Student: The target is tRNA pseudouridine synthase A from Gemmatimonadota, with this sequence: MNAVKDNRLKLILHYDGSAFHGWQIQPEERTVQGELEAALEQLTSTHRPVIGSGRTDRGVHATGQVAVASLPNTWQPKKLEKALSAVLPKDIWIKSVEPASPGFHPRYDAVTRTYLYQLGLSSEARSPFHRHWCWPLAKPLEKRLLQSAAGTILGEHSFKAFAKSGQPERGDGCTVHESSWEPWEDLGLMLRVTADRFLHHMVRYLVGTMVDIAGGKRPLEDLPRLLQEPDGKLRTSPPAPPTGLFLHHVTYPARSSVRSSSSTNK

The starting nanobody, numbered sequentially rather than by an antibody scheme, is: EVQLLESGGGEVQPGGSLRLSCAASGFTFSDYWMHWYRQAPGKQREWVSTISYDGRTTYAESVKGRFTISRDNAKNTLYLQMSSLRAEDTAVYYCARGPRRFHEDDVWGQGTLVTVKP

Modelled complex:
Amino acid sequence: MNAVKDNRLKLILHYDGSAFHGWQIQPEERTVQGELEAALEQLTSTHRPVIGSGRTDRGVHATGQVAVASLPNTWQPKKLEKALSAVLPKDIWIKSVEPASPGFHPRYDAVTRTYLYQLGLSSEARSPFHRHWCWPLAKPLEKRLLQSAAGTILGEHSFKAFAKSGQPERGDGCTVHESSWEPWEDLGLMLRVTADRFLHHMVRYLVGTMVDIAGGKRPLEDLPRLLQEPDGKLRTSPPAPPTGLFLHHVTYPARSSVRSSSSTNK
Amino acid sequence: EVQLLESGGGEVQPGGSLRLSCAASGFTFSDYWMHWYRQAPGKQREWVSTISYDGRTTYAESVKGRFTISRDNAKNTLYLQMSSLRAEDTAVYYCARGPRRFHEDDVWGQGTLVTVKP
Repeated sequence: MNAVKDNRLKLILHYDGSAFHGWQIQPEERTVQGELEAALEQLTSTHRPVIGSGRTDRGVHATGQVAVASLPNTWQPKKLEKALSAVLPKDIWIKSVEPASPGFHPRYDAVTRTYLYQLGLSSEARSPFHRHWCWPLAKPLEKRLLQSAAGTILGEHSFKAFAKSGQPERGDGCTVHESSWEPWEDLGLMLRVTADRFLHHMVRYLVGTMVDIAGGKRPLEDLPRLLQEPDGKLRTSPPAPPTGLFLHHVTYPARSSVRSSSSTNK
Repeated sequence: EVQLLESGGGEVQPGGSLRLSCAASGFTFSDYWMHWYRQAPGKQREWVSTISYDGRTTYAESVKGRFTISRDNAKNTLYLQMSSLRAEDTAVYYCARGPRRFHEDDVWGQGTLVTVKP
């Protein structure tokens, strides 16, 4: 009675990105994917590839990264959760383990991703207990300009100007569903941005540009120009540091009883 | 317990109108961005519209000008006013709330069926 030997398991995880060279496994670099695969190999005595919902760059954090792996069916969600908590390094935390359908793909089945960017405006943001989780600017910005800039990116646009060089295989169009700056503790502001997809470094370039706008270093009108004229001469501001960036959440369809295991891609 | 409950679906002729409602409970509705999605048989779930906590709206191109999202924070209710309905609008429509805090998950309603008869 062993017709199905492996189960696909969906992991939701947090990580402190500061000591990682990003999500994606690389030769001779410590990566989140690398640590997960090493832990699974230790537990199962076999190599178990891990597929993530999206890559995060060096130093970028997550509070809602989604990954999937196939394990022997003797590994049930609660058993794996407990075992991973025992062997993973302290900068990775497994929030939950759930069964995944055989066809589930964490990247292609995602409906949206939400990033948070924490911007430290008060002097307290430079405290050792805060500075590792934000961009500790420790100076005031024009909040109304930040909100206006956030509003400009809502809807469907080319985000080519806000991408690190290279040609994305799926084009440069993204549809932003949410974009706003909200209070972050008593320390500053936090960007919440939700879109169907994001380009490489996109949020960091957006935040860098918005901060320069709100600090008076460039006009608000540069933002729509960058969106409308992606091949023009105008350049973004430098990308915001990764210390403030969190992959917060990945949205998947749920509760559809009519959906087959052959979900399609985005 | 956080819940979303859609209502207002039904059959309608092409060019007709429907108003969908989504009753929310178990959270502070006025703090969240709210969304409508839809899923036609055999197709992927498709984003329709979003409304922010302070009333800013965004629409998919396929529905812009025909659908209006709104909210009533006093009644904890999200609405989708649909007009000029077409056969391709036939779908199950879902109300959705994304997480705001680190420990939260997505919340989806069970959906309400809209059928636009040919």

Tutor: All the structures and binding outcomes here are computed predictions, not laboratory measurements.

Student: Does the binder's Trp33→Tyr variant bind the target more tightly than the starting design does?

Tutor: No, it is predicted to bind far less tightly. Trp33, in CDR1, lies against the target's strand residues Glu178, Ser179 and Ser180. With tyrosine, no reliable binding arrangement emerges. Tyrosine is still aromatic, but its smaller ring probably cannot cover this stretch as the indole does. The starting design remains our baseline.

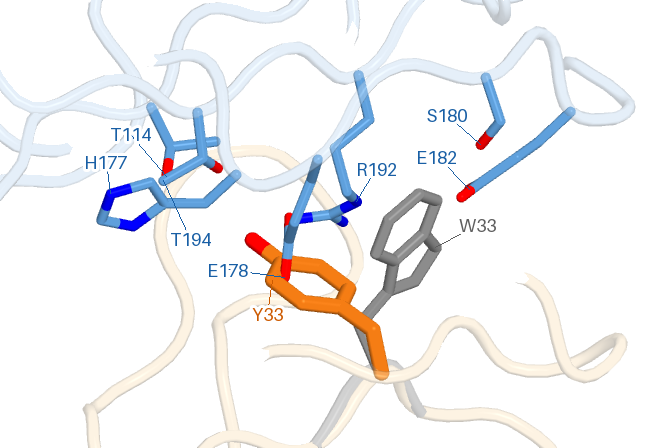
Trp33→Tyr is overlaid on the baseline pose, with the old side chain gray, the new one orange and target residues, including Glu178 and Ser180, blue. Here and below, any dashes link polar atoms that lie close in one sampled model; some don't hold up in repeat predictions, and the text doesn't count them.

Student: Describe the change in predicted affinity resulting from Asp106→Glu.

Tutor: Predicted affinity falls sharply. Asp106, in CDR3, sits against the target's His249 and Thr251 and hydrogen-bonds to both, whereas the variant cannot be placed with confidence. Glutamate keeps the charge but adds a methylene, which suggests that the carboxylate's reach matters here.

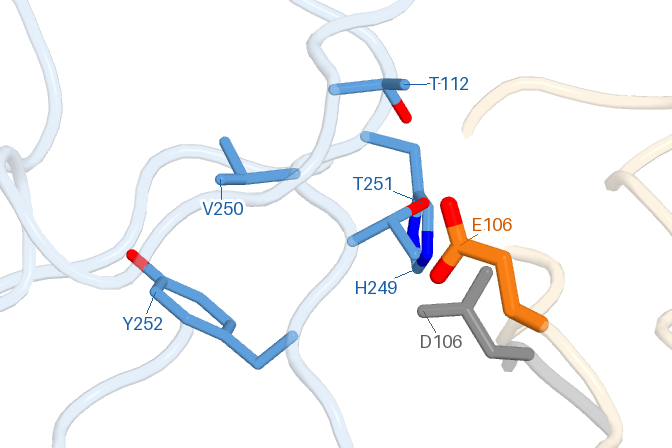
Asp106→Glu is overlaid on the baseline pose beside target His249 and Thr251.

Student: Does the Arg100→Met variant bind less or more avidly than the baseline?

Tutor: Far less avidly, by prediction. Arg100, in CDR3, forms a salt bridge with target Glu182 and a backbone hydrogen bond to target Arg192, despite the two arginines' like charges. The methionine variant has no dependable pose. Losing the salt bridge may cost more than relieving that repulsion gains.

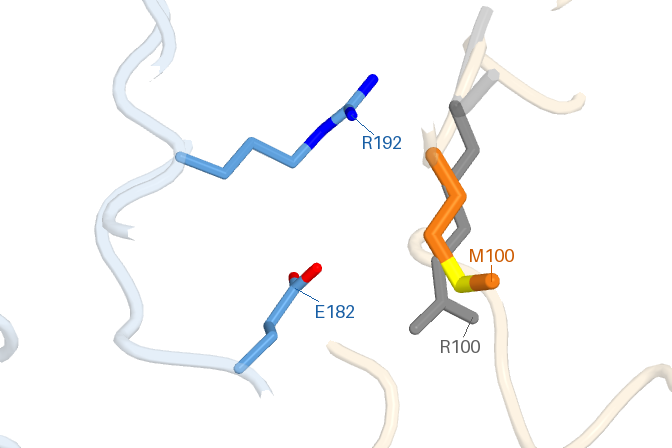
Arg100→Met is shown with target Glu182 and Arg192.

Student: Does Gly98→Pro make binding tighter?

Tutor: Yes, modelled binding is tighter. Gly98, in CDR3, has no consistent contact with the target, while proline rests against target Glu178. Proline also restricts the backbone, so it may help hold the loop in a binding shape. This variant becomes the baseline.

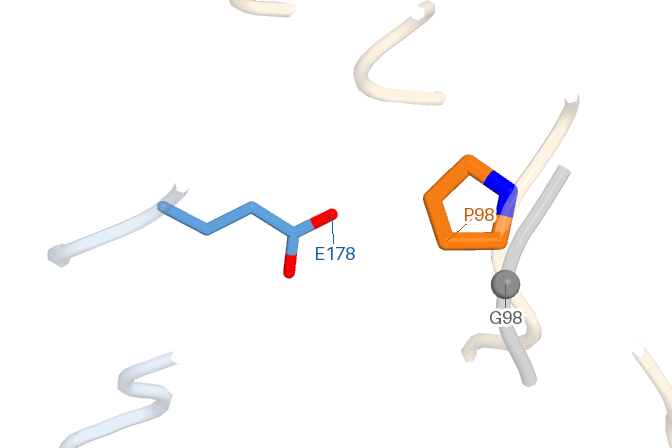
Gly98→Pro is shown with target Glu178.

Student: What happens to predicted affinity with Pro99→His, next door?

Tutor: It drops steeply. Pro99 contacts target His249, and its backbone hydrogen-bonds to target Arg192. With histidine there is no trustworthy pose to inspect, so I can only infer that proline's compact, constrained ring suits this part of CDR3. Pro99 stays.

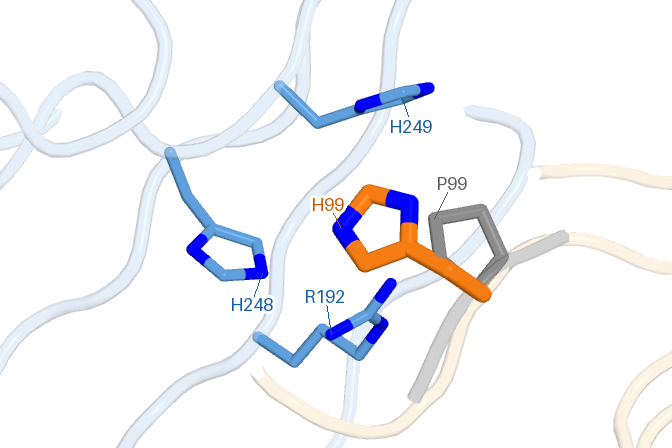
Pro99→His is overlaid on the baseline pose near target Arg192, His248 and His249.

Student: Is the Arg56→Ile variant a less or more avid binder?

Tutor: Much less avid, according to the prediction. Arg56, in CDR2, only grazes target Ser179 and Ser180 in the baseline, yet the isoleucine variant finds no convincing placement. Such faint contacts do not explain so large a loss. A branched hydrophobic residue may simply suit this loop poorly.

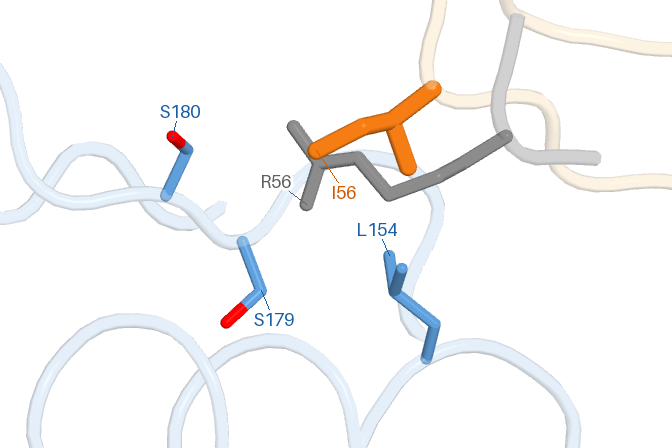
Arg56→Ile is shown with target Leu154, Ser179 and Ser180.

Student: Does the Asp106→Lys variant bind more tightly than the baseline?

Tutor: No, its computed binding is far weaker. Aspartate hydrogen-bonds to target His249 and Thr251, while lysine leaves the binder without a reliable pose. Lysine is longer, reverses the charge and cannot accept hydrogen bonds at its charged tip, so it probably cannot serve those partners.

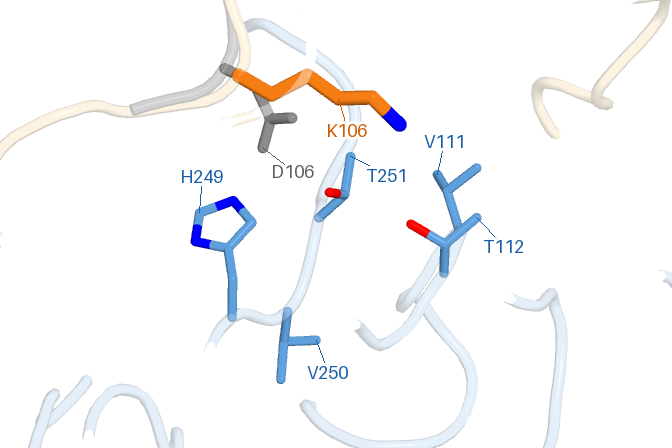
Asp106→Lys is overlaid on the baseline pose near target Thr112, His249 and Thr251.

Student: How does predicted affinity respond to Thr58→Val?

Tutor: It rises greatly. Both side chains at this CDR2 position lie against target Leu154. Valine has nearly threonine's shape, with a methyl replacing the hydroxyl, which plausibly makes a better hydrophobic match without adding bulk.

Elsewhere, binder Pro98 loses its contact with target Glu178, binder Pro99 loses its backbone hydrogen bond to target Arg192, and binder Arg100 comes near that arginine's like charge. None of these obviously explains a gain. The baseline now carries Thr58→Val/Gly98→Pro.

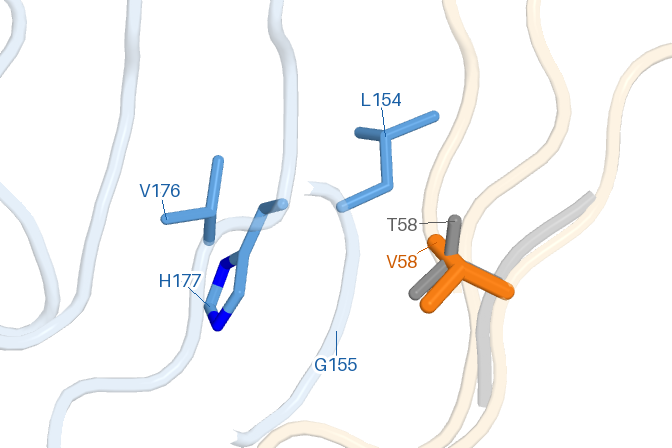
Thr58→Val is shown with target Leu154, Gly155, Val176 and His177.

Student: On this baseline, does Pro99→His give less or more avid binding?

Tutor: Less avid in the prediction, though this time there is a pose to examine. Proline contacts target His249. Histidine, in a shifted pose, touches target Thr114, His248 and His249, and hydrogen-bonds to Arg192 through both backbone and side chain.

Binder Tyr37 also gains a hydrogen bond to target His177, Pro98 regains target Glu178, and Arg100 no longer has the charge of target Arg192 close by. However, binder Trp108 loses its contact with target Pro253. The shift or the loss of proline's constraint may outweigh the additions, so more contacts need not mean a better design.

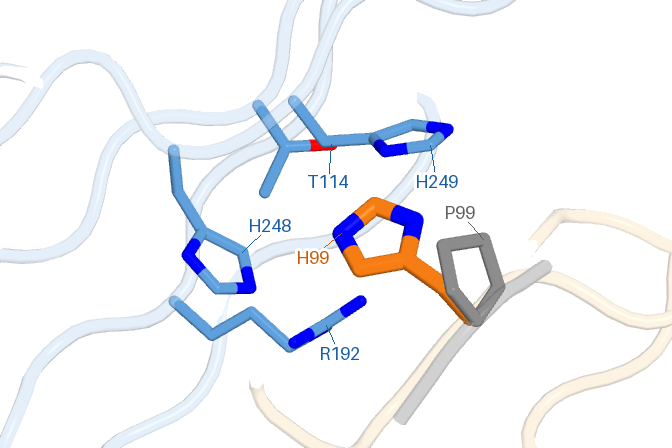
Pro99→His is shown with target Thr114, Arg192, His248 and His249.

Student: Does the Pro99→Gly variant hold the target more tightly than the baseline?

Tutor: No, it is expected to bind less tightly. Glycine only brushes target His249, where proline's ring rests against it. The pose moves, and binder Arg100 gains a salt bridge to target Glu178. Since both a larger and a smaller residue fare worse, proline's particular shape and stiffness seem to matter.

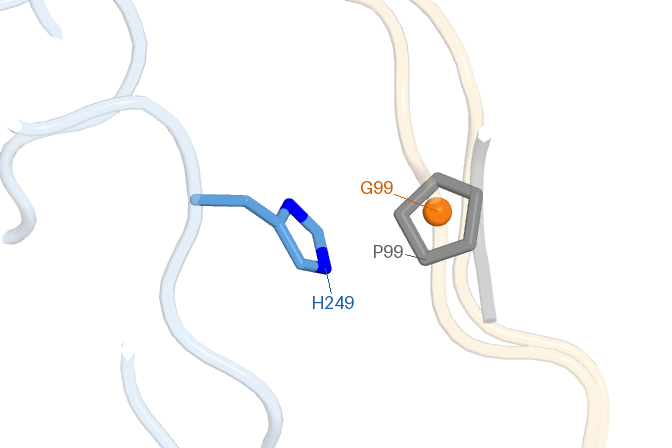
Pro99→Gly is shown with target His249.

Student: Describe what Arg101→Ser does to predicted affinity.

Tutor: Predicted affinity rises. Arg101, in CDR3, makes no lasting target contact, and serine makes only a glancing one with target His248 as the pose shifts. That hardly accounts for the gain. Perhaps removing a long, charged side chain with no steady partner lets the loop settle better. Ser101 joins Val58 and Pro98 in the baseline.

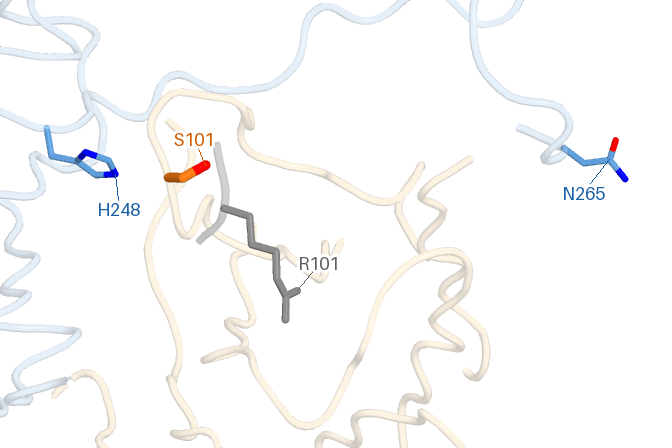
Arg101→Ser is shown with target His248 and Asn265.

Student: Does the Arg100→Pro variant bind less or more avidly than that baseline?

Tutor: Far less avidly, as modelled. Arg100 now has its backbone hydrogen bond to target Arg192 without the earlier salt bridge, and the proline variant cannot be positioned reliably. Proline lacks an amide hydrogen and restricts backbone angles, either of which could disturb that bond. Methionine has an ordinary backbone and also fares badly on the starting design, so arginine's side chain probably matters too.

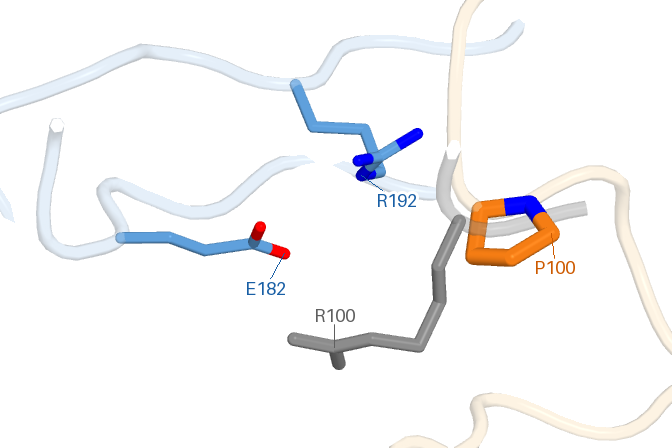
Arg100→Pro is overlaid on the baseline pose near target Glu182 and Arg192.

Student: Is binding tighter with Asp106→Ile?

Tutor: No, predicted binding is weaker. Isoleucine still leans on target Thr251, but loses the hydrogen bond to it and the contacts with His249. Binder Pro98 regains its contact with target Glu178, apparently without compensating. Alongside glutamate and lysine, this suggests that the site favors a short hydrogen-bond acceptor. Asp106 stays.

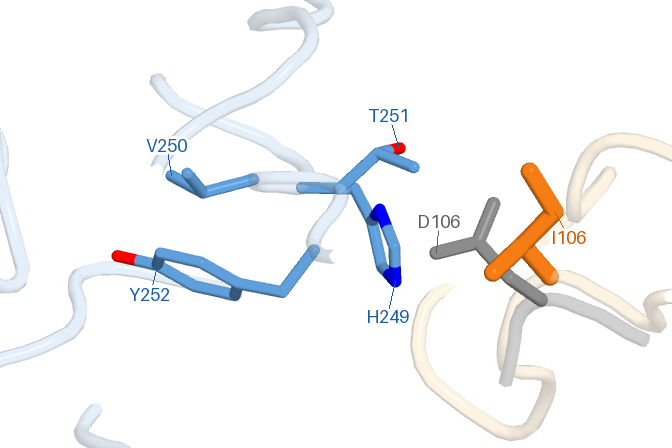
Asp106→Ile is shown with target His249, Val250, Thr251 and Tyr252.

Student: What change in predicted affinity follows from Val58→Leu?

Tutor: It falls a long way. Both residues touch target Leu154 and His177. Binder Arg56 gains contact with target Leu154, and binder Glu61 is no longer near the like charge of target Glu156, so the contacts do not explain the loss. Taken with threonine, the result suggests that this site needs valine's compact, beta-branched shape as well as its hydrophobicity.

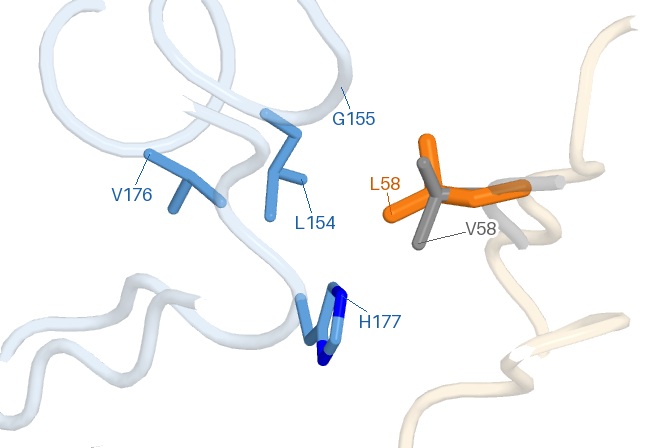
Val58→Leu is shown with target Leu154, Gly155, Val176 and His177.

Student: Which design is best overall?

Tutor: The one carrying Thr58→Val/Gly98→Pro/Arg101→Ser. It is predicted to bind far better than the start, with a confidently modelled interface. Its sequence is: EVQLLESGGGEVQPGGSLRLSCAASGFTFSDYWMHWYRQAPGKQREWVSTISYDGRTVYAESVKGRFTISRDNAKNTLYLQMSSLRAEDTAVYYCARPPRSFHEDDVWGQGTLVTVKP

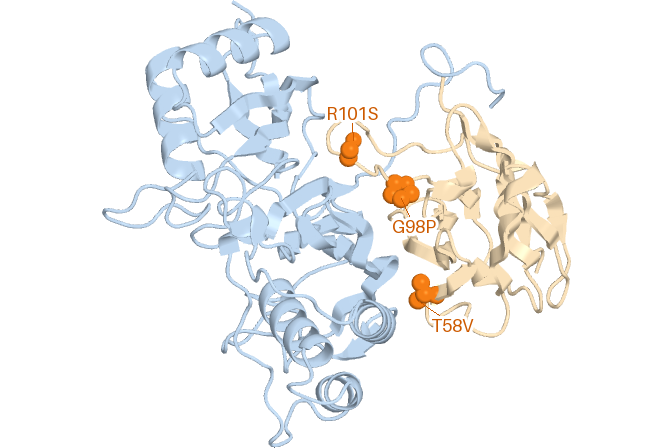
The final complex shows the target in pale blue and the binder in pale orange, with the side chains of Val58, Pro98 and Ser101 as orange spheres.

Student: What does this target want from a binder?

Tutor: The predictions favor covering its strands and neighboring loops with both CDR and framework residues. In the framework, Tyr37 meets target Val111, Arg45 meets Pro253, and Trp47 covers Thr175 and His177. Binder Trp108 lies across target Thr251, Pro253 and Ala254 and hydrogen-bonds to the Tyr252 backbone. In the CDRs, His35 hydrogen-bonds to target Glu178, while Phe102 contacts target His14 and Thr63 and makes a backbone hydrogen bond to Lys95. No variant alters these binder positions, so their importance rests on the modelled structure alone.

Where variants give evidence, the predictions favor a broad tryptophan at 33 over target Leu154, Glu178 and Ser179, and a compact, nonpolar valine at 58 against Leu154 and His177. In CDR3 they favor prolines at 98 and 99, arginine at 100 with its backbone bonded to target Arg192, a small serine at 101, and a short aspartate at 106 for target His249 and Thr251.

They disfavor isoleucine in place of Arg56, histidine or glycine at 99, methionine or proline at 100, and longer or nonpolar side chains at 106. Even conservative substitutions deserve caution when they change size: tyrosine at 33, leucine at 58 and glutamate at 106 each bring a large predicted loss.